# A nanobody against a Pseudomonas DUF6957 protein

The target is a DUF6957 domain-containing protein from Pseudomonas, and the sequence used may be a single domain of it. The binding site spans helices, strands and loops, mixing aromatic and charged side chains.

Target sequence: MLDDTGVPLNGSSEDVEVLKNHLLEKYPRKPFCLVEEWTIFRADVSHTDLEKIEKAGHEPLFVFAHKVVHDSRSRFQPGDWVRSSMAISFDGVMFETKNTVYALMGGGQERLANLKTIFSFF

Starting binder, a 125-residue nanobody (VHH): QVQLVESGGGSVQAGGSLRLSCAASGQGLSDYIFGWFRQAPGKEREGVAALIWIYNIAYYADSVKGRFTVSLDNAKNTVYLQMNSLKPEDTALYYCAARPSDRRPLNSGNGYRYWGQGTQVTVSA

Here is the predicted structure of the unmutated complex.
Amino acid sequence: MLDDTGVPLNGSSEDVEVLKNHLLEKYPRKPFCLVEEWTIFRADVSHTDLEKIEKAGHEPLFVFAHKVVHDSRSRFQPGDWVRSSMAISFDGVMFETKNTVYALMGGGQERLANLKTIFSFF
Amino acid sequence: QVQLVESGGGSVQAGGSLRLSCAASGQGLSDYIFGWFRQAPGKEREGVAALIWIYNIAYYADSVKGRFTVSLDNAKNTVYLQMNSLKPEDTALYYCAARPSDRRPLNSGNGYRYWGQGTQVTVSA
Repeated sequence: MLDDTGVPLNGSSEDVEVLKNHLLEKYPRKPFCLVEEWTIFRADVSHTDLEKIEKAGHEPLFVFAHKVVHDSRSRFQPGDWVRSSMAISFDGVMFETKNTVYALMGGGQERLANLKTIFSFF
Repeated sequence: QVQLVESGGGSVQAGGSLRLSCAASGQGLSDYIFGWFRQAPGKEREGVAALIWIYNIAYYADSVKGRFTVSLDNAKNTVYLQMNSLKPEDTALYYCAARPSDRRPLNSGNGYRYWGQGTQVTVSA
């Protein structure tokens, strides 16, 4: 049996206001976005490309979320979907990119994908 | 805002080579994916190659793999398209374009927000 759903993961079960306070304390000047219904894409890249990503201080991970709960800079409206850039760090709840911290609420999943699928370059 | 200026187009015989340049200016260039596109008369514009600036990682359309190479000169903020083994079917107006790596949900196309004016490449038999 092939399982083409992702590997289940759990994000935060804390309420929105608790998460907002944690984000403001840890990342006082960085935009943040609380999201639900999320998928972590692990990019299936060549060894050479992985080295380039790691040299930049990043991980080959992206988050795609179907439901924005709150965006600190109102760049996204509640209910919007988003796709991140690559992670600087990820601890299971806080998915940090160069310009945004995505706080992952509730359940989600991890899936493997190539860069063409993730970016759709054209 | 990002501004893009292409150069290096011209005429060449089949089998020849040309190098296109895309000079970029603006802030935060490393936050963008850069693309090379082309459009022949009467045809739809198509993607040729792309570059994720911050990683210097390139992706190529199948029709140009092995013949075209994208490179980046960070000091000059310039993306190059080296085109080798050119064929008459490569004749087109070539554009450089840029889109954010971190894309908001939009109703529009492929997300490329900034476009150059284009540079003509003509390959004669």

Every complex here is a computed model, and every outcome is a prediction rather than a measurement. Numbering is sequential along each chain, with no antibody scheme applied. Each candidate carries two binder mutations and is compared with the parent, the best design so far. The binder's three recognition loops are CDR1, CDR2 and CDR3.

## Contacts across the three loops

Q: Binder Asp31 forms a salt bridge with target Lys98, and Ile52 rests on target Phe119 and Phe121. Would a candidate with p.Asp31Arg and p.Ile52Arg outcompete the parent?

A: No, it is predicted to lose by a wide margin. It has no reliable modelled placement, so its contacts are unknown. Plausibly, one arginine repels the lysine while the other forces charge into a hydrophobic patch.

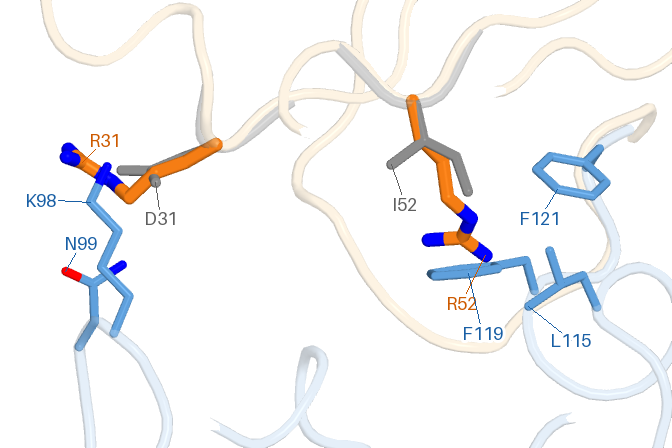
Mutations p.Ile52Arg and p.Asp31Arg, overlaid on the parent's pose, appear with old side chains gray, new ones orange, and target residues including Lys98, Phe119 and Phe121 blue. Here and below, any dashes link polar atoms that lie close in one sampled model; only those that persist from model to model count as bonds in the text.

Q: Binder Tyr55 touches target Ile53, Ala56, His58 and Met86, hydrogen bonding to the histidine, while Pro105 meets target Phe76, Trp81 and Val82. Does binding rise after p.Tyr55Met and p.Pro105Val?

A: No, predicted binding falls sharply. Met55 keeps the neighbors but loses the hydrogen bond, and Val105 retains only target Trp81. The tyrosine hydroxyl, proline's rigidity or both may matter.

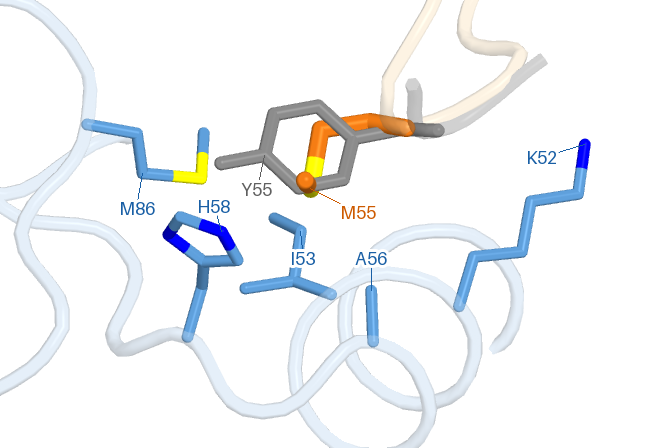
Mutation p.Tyr55Met is shown with target Ile53, Ala56, His58 and Met86.

Q: In CDR3, Asp102 touches target Ser84, and Arg103 lies against the similarly charged target Arg83. Do p.Asp102Glu and p.Arg103Leu improve complementarity?

A: Yes, predicted binding improves, and this candidate becomes the parent. Glu102 reaches target Phe76 and Val82 and hydrogen bonds to target Tyr102. Leu103 packs against target Trp81 and Arg83, pairing its backbone with the latter's. Longer reach and relief of repulsion could both contribute.

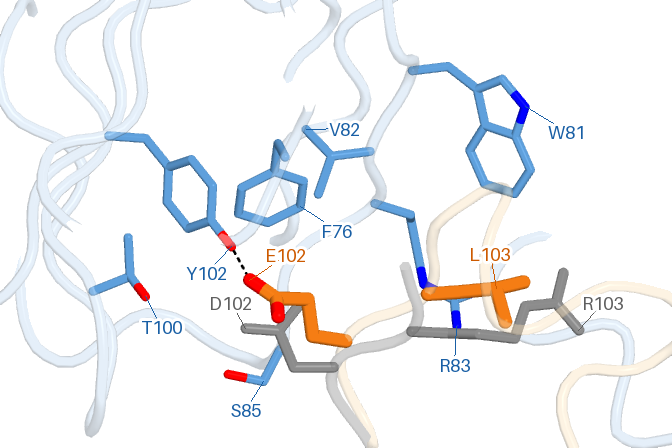
Mutations p.Asp102Glu and p.Arg103Leu are shown with target Phe76, Trp81, Arg83 and Tyr102.

## The target's C-terminal end and central loops

Q: Binder Tyr59 lies against target Lys116, Phe121 and Phe122, and Tyr112 hydrogen bonds to the target Phe121 backbone. Would p.Tyr59Asp with p.Tyr112Ala outcompete the parent?

A: No, it is expected to lose. Asp59 makes only a hydrogen bond to the target Lys116 backbone, and Ala112 has no lasting contact. Removing two rings probably leaves this hydrophobic surface poorly covered.

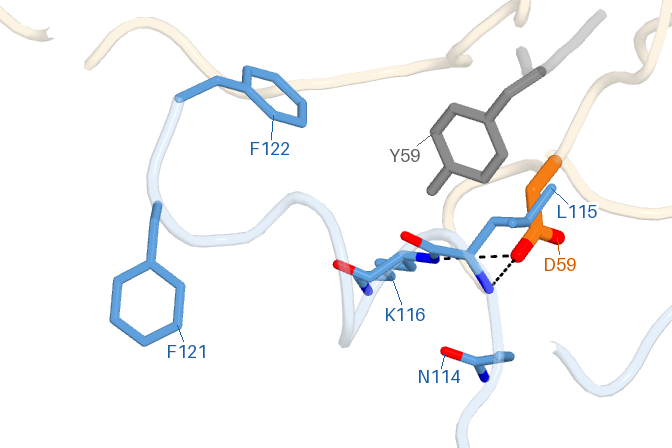
Mutation p.Tyr59Asp appears beside target Lys116, Phe121 and Phe122.

Q: Binder Ala50 touches target Phe121 and Phe122. Binder Arg99 sits near target Arg83, touches Phe121 and hydrogen bonds to the Phe119 backbone. Does binding rise after p.Ala50Ile and p.Arg99Asp?

A: No, computed binding falls. Asp99 gains a salt bridge to target Arg83 but gives up arginine's other contacts, while Ile50 trades target Phe122 for Phe119. The new charge pair apparently cannot offset the losses.

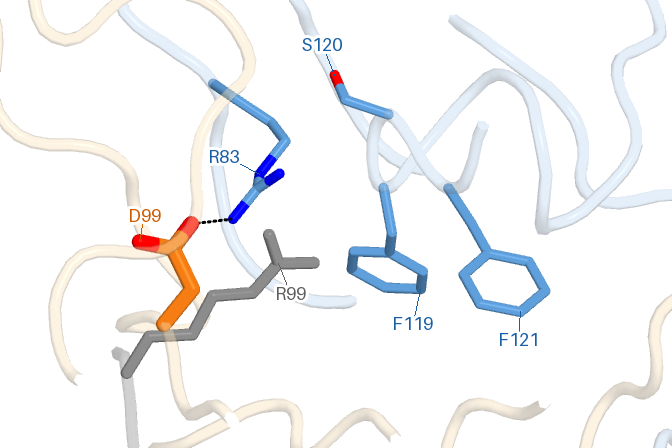
Mutation p.Arg99Asp is shown with target Arg83, Phe119 and Phe121.

Q: Binder Asn56 hydrogen bonds through its backbone to target Lys52, while Glu102 touches target Phe76 and Val82 and bonds to target Tyr102. Do p.Asn56Tyr and p.Glu102Trp improve complementarity?

A: No, predicted binding worsens. Tyr56 preserves the backbone bond, but Trp102 touches only target Ser85. Losing glutamate's contacts seems the likelier cause.

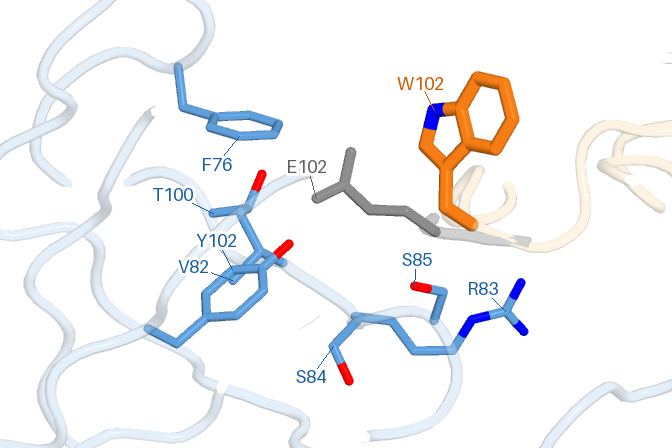
Mutation p.Glu102Trp is drawn with target Phe76, Val82, Ser85 and Tyr102.

Q: Binder Ile52 contacts target Phe119 and Phe121, while Ser101 touches target Ser85 and makes a backbone hydrogen bond to target Arg83. Would p.Ile52Leu with p.Ser101Met outcompete the parent?

A: Yes, it is predicted to, and both mutations are carried forward. Leu52 keeps both phenylalanines. Met101 loses the hydrogen bond but spans target Ser85 and Phe119, so added hydrophobic contact may explain the gain.

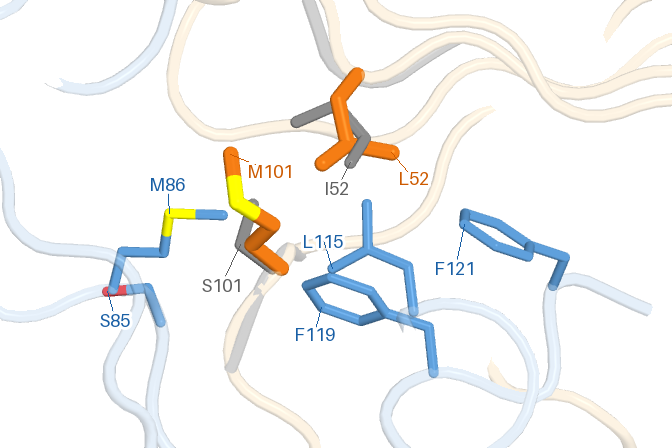
Mutations p.Ser101Met and p.Ile52Leu appear with target Ser85, Phe119 and Phe121.

Q: Binder Tyr59 covers target Lys116, Phe121 and Phe122 and hydrogen bonds to the lysine, while Glu102 touches target Val82 and bonds to target Tyr102. Does binding rise after p.Tyr59Asp and p.Glu102His?

A: No, modelled binding falls. Asp59 forms a salt bridge with target Lys116 and keeps Phe121, while His102 touches only target Ser84. Lost aromatic packing and hydrogen bonding probably outweigh the bridge.

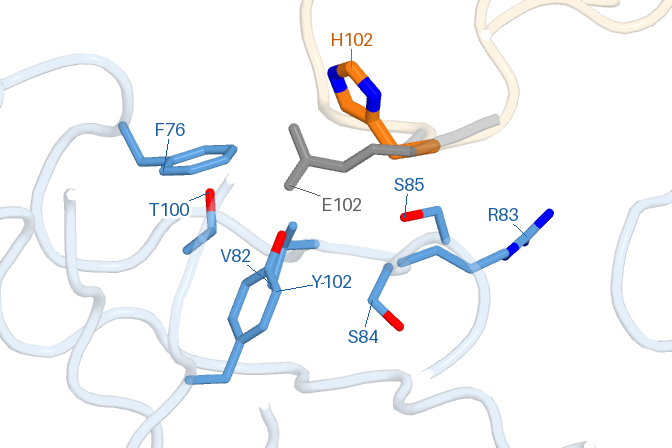
Mutation p.Glu102His is shown with target Val82, Ser84 and Tyr102.

## Around the site's charged residues

Q: Binder Ile33 rests on target Phe119 and Phe121, and Ile54 only grazes target Ala56 and His58. Do p.Ile33Val and p.Ile54Arg improve complementarity?

A: Yes, predicted binding improves, making this the new parent. Val33 keeps only target Phe119, and Arg54 approaches the positive target Lys98, neither of which explains the gain. Repacking may help, since binder Leu52 and Tyr59 both now reach target Leu115.

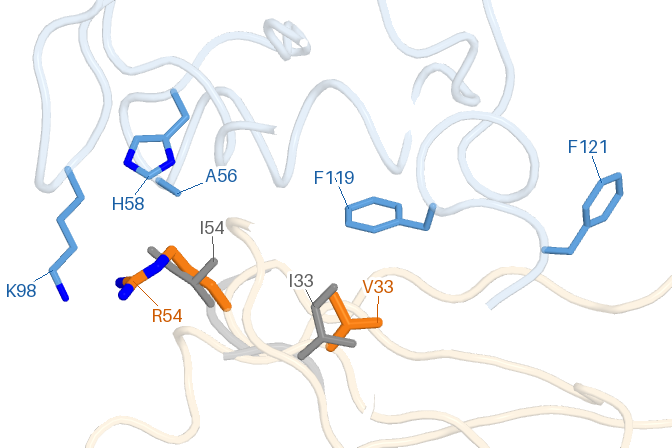
Mutations p.Ile33Val and p.Ile54Arg are drawn with target His58, Lys98, Phe119 and Phe121.

Q: Binder Asn56 has its backbone bond to target Lys52, and Leu106 has no persistent target contact. Would p.Asn56Asp with p.Leu106Arg outcompete the parent?

A: Plausibly not, as they are predicted to be evenly matched, and the parent stays. Asp56 keeps the bond, and Arg106 forms a salt bridge with target Asp80. Competition from water may leave that bridge worth little.

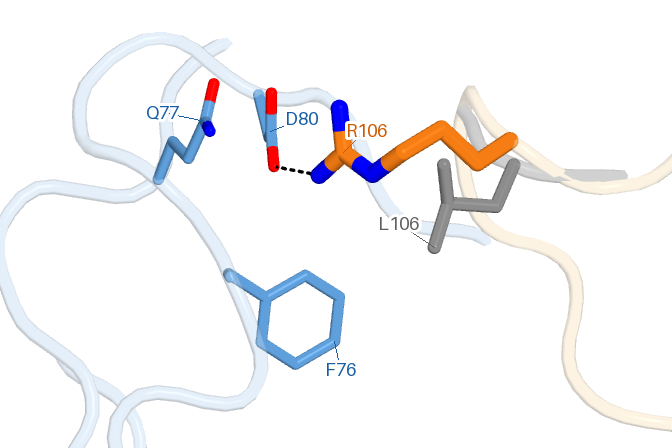
Mutation p.Leu106Arg appears beside target Phe76, Gln77 and Asp80.

Q: Binder Arg104 lies against target Arg75 and Phe76, while Asn110 touches target Phe122 and hydrogen bonds to its backbone. Does binding rise after p.Arg104Gly and p.Asn110Pro?

A: No, predicted binding falls. Gly104 merely brushes target Phe76, Trp81 and Val82, and Pro110 holds no contact. The lost interactions probably cost more than separating the two arginines saves.

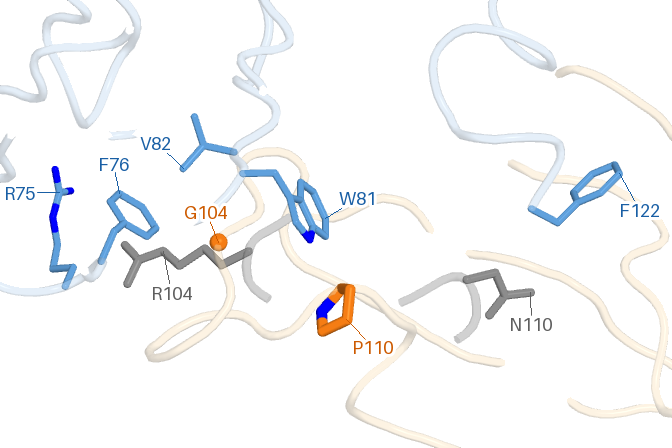
Mutations p.Arg104Gly and p.Asn110Pro are shown with target Arg75, Phe76 and Phe122.

Q: Binder Ser30 has no stable target contact, and Asn56 bonds through its backbone to target Lys52. Do p.Ser30Gly and p.Asn56Asp improve complementarity?

A: No, computed binding is about unchanged, and the parent stays. Gly30 remains unengaged, and Asp56 keeps the bond. Neither position grips the target with its side chain, which may explain the tolerance.

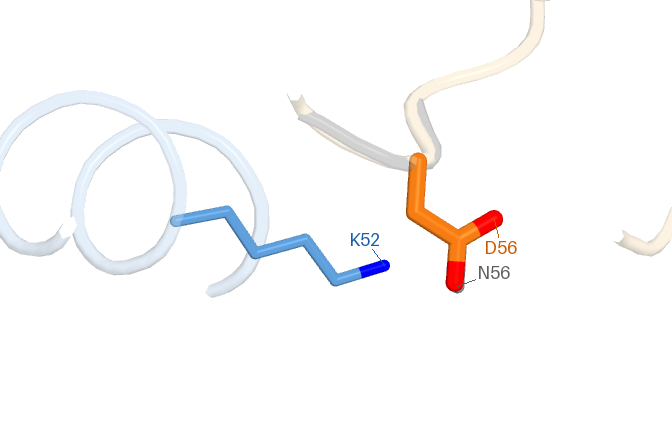
Mutation p.Asn56Asp is drawn beside target Lys52.

## CDR3 and the CDR2 tyrosines

Q: Binder Leu103 contacts target Trp81 and Arg83, and Arg104 contacts target Arg75 and Phe76. Would p.Leu103Phe with p.Arg104Lys outcompete the parent?

A: No, it is predicted to lose. Phe103 keeps leucine's contacts, including the backbone pairing. Lys104 retains target Phe76 but swaps packing against target Arg75 for a hydrogen bond to its backbone. These modest differences do not clearly explain the loss.

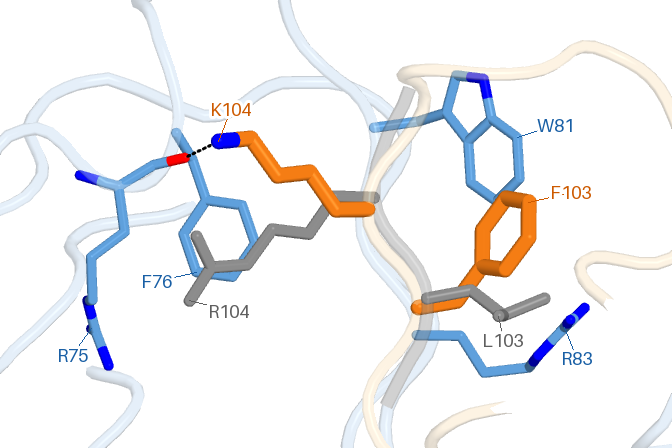
Mutations p.Leu103Phe and p.Arg104Lys appear with target Arg75, Phe76, Trp81 and Arg83.

Q: Binder Asp31 has its salt bridge to target Lys98, and Pro105 rests on target Asp80 and Trp81. Does binding rise after p.Asp31Asn and p.Pro105Thr?

A: No, modelled binding falls. Asn31 hardly reaches target Lys98 and Asn99, and Thr105 replaces packing with a backbone hydrogen bond to target Trp81. The missing charge, a looser loop or both could be responsible.

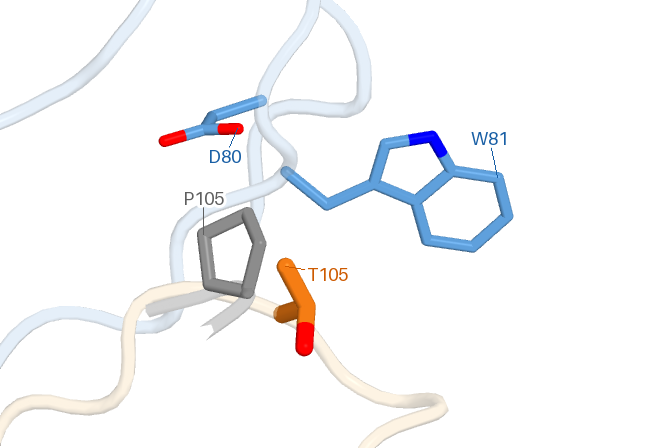
Mutation p.Pro105Thr is shown with target Asp80 and Trp81.

Q: Binder Glu102 touches target Ser84 and hydrogen bonds to target Tyr102, while Arg104 leans on target Arg75 and Phe76. Do p.Glu102Val and p.Arg104Gly improve complementarity?

A: No, predicted binding worsens greatly, and the binder shifts position. Val102 keeps only target Ser84, and Gly104 skims target Arg83, Ile118 and Phe119. Removing two CDR3 anchors at once may unseat the loop.

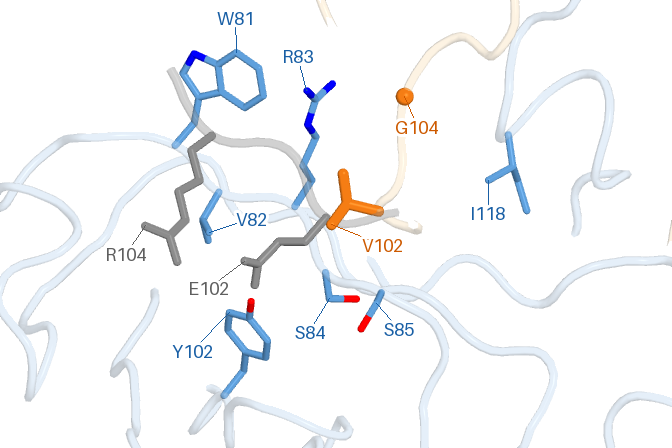
Mutations p.Glu102Val and p.Arg104Gly are drawn with target Arg83, Ser84, Tyr102 and Ile118.

Q: Binder Tyr59 covers target Leu115, Lys116, Phe119 and Phe122, and Arg104 meets target Arg75 and Phe76. Would p.Tyr59Lys with p.Arg104Lys outcompete the parent?

A: No, it is expected to lose. Lys59 forms a salt bridge with target Asp49 and touches Leu115 and Phe121, while Lys104 keeps only target Phe76. Binder Phe37, Ala50 and Tyr112 also lose target Phe122, suggesting a disrupted aromatic cluster.

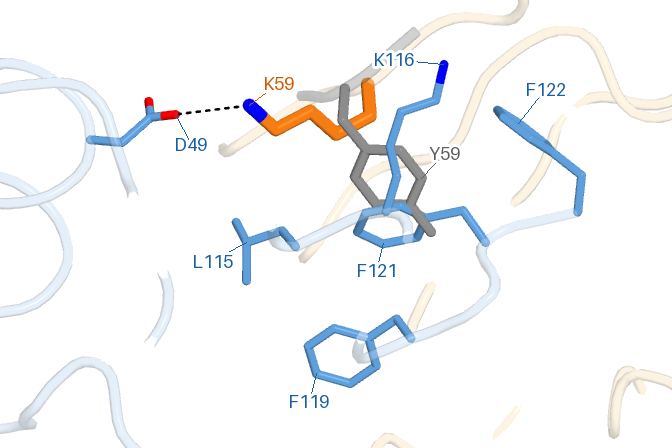
Mutation p.Tyr59Lys appears with target Asp49, Leu115, Phe121 and Phe122.

Q: Binder Tyr59 spans target Leu115, Lys116, Phe119 and Phe122, and Leu103 sits on target Trp81 and Arg83. Does binding rise after p.Tyr59Asp and p.Leu103Val?

A: No, predicted binding falls. Val103 preserves leucine's contacts, but Asp59 touches only target Phe121, and other binder residues again let go of target Phe122. The missing ring is the likelier cause.

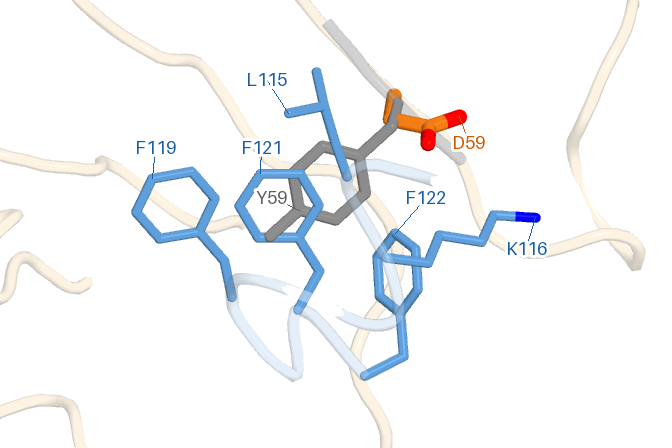
Mutation p.Tyr59Asp is shown with target Leu115, Lys116, Phe119, Phe121 and Phe122.

Q: Binder Tyr55 sits among target Ile53, Ala56, His58 and Met86, hydrogen bonding to the histidine, while Glu102 touches target Ser84 and bonds to target Tyr102. Do p.Tyr55Leu and p.Glu102Asp improve complementarity?

A: No, computed binding is far worse. Leu55 keeps only target Ile53 and Met86, and Asp102 touches only target Ser85. Both hydrogen bonds vanish, presumably because leucine lacks a hydroxyl and aspartate is too short.

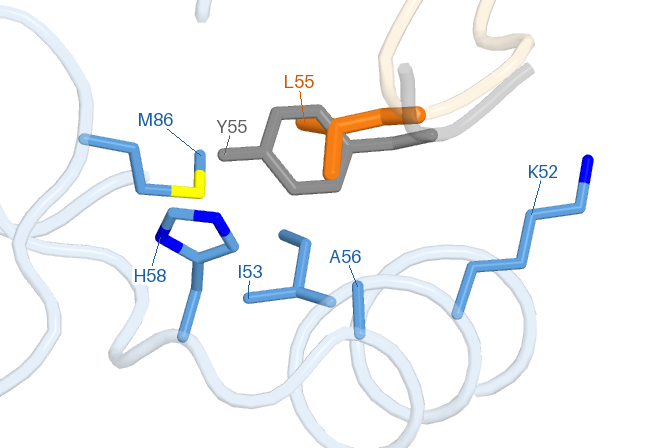
Mutation p.Tyr55Leu is drawn with target Ile53, Ala56, His58 and Met86.

## The whole interface

The best design combines p.Asp102Glu and p.Arg103Leu, p.Ile52Leu and p.Ser101Met, and p.Ile33Val and p.Ile54Arg. It is predicted to bind far better than the start, with a confidently modelled interface.

Final sequence: QVQLVESGGGSVQAGGSLRLSCAASGQGLSDYVFGWFRQAPGKEREGVAALLWRYNIAYYADSVKGRFTVSLDNAKNTVYLQMNSLKPEDTALYYCAARPMELRPLNSGNGYRYWGQGTQVTVSA

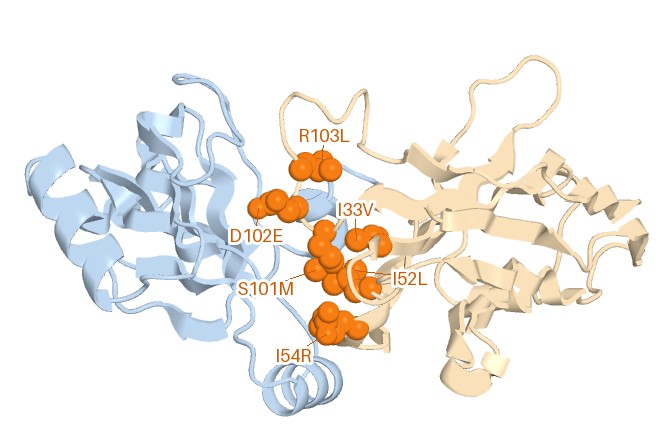
The final complex shows the target in pale blue and the binder in pale orange, with side chains that differ from the start as orange spheres.

Because mutations come in pairs, single-position preferences are inferences. The predictions favor hydrophobic cover over target Leu115, Phe119 and Phe122, supplied by aromatic binder Tyr59, Phe37 and Tyr112 and nonpolar Val33, Ala50, Leu52 and Met101. In CDR3 they favor Leu103 against target Trp81 and Arg83, a long Arg104 across target Arg75 and Phe76, and a rigid Pro105.

They also favor polar groups with suitable reach: binder Tyr55 to target His58, binder Glu102 to target Tyr102, and binder Asp31 to target Lys98. Binder positions 30, 56 and 106 appear more tolerant.

The predictions argue against charged replacements at binder positions 52 and 59, shortening Arg104, replacing Tyr55 or Glu102, and giving up established packing to gain a salt bridge.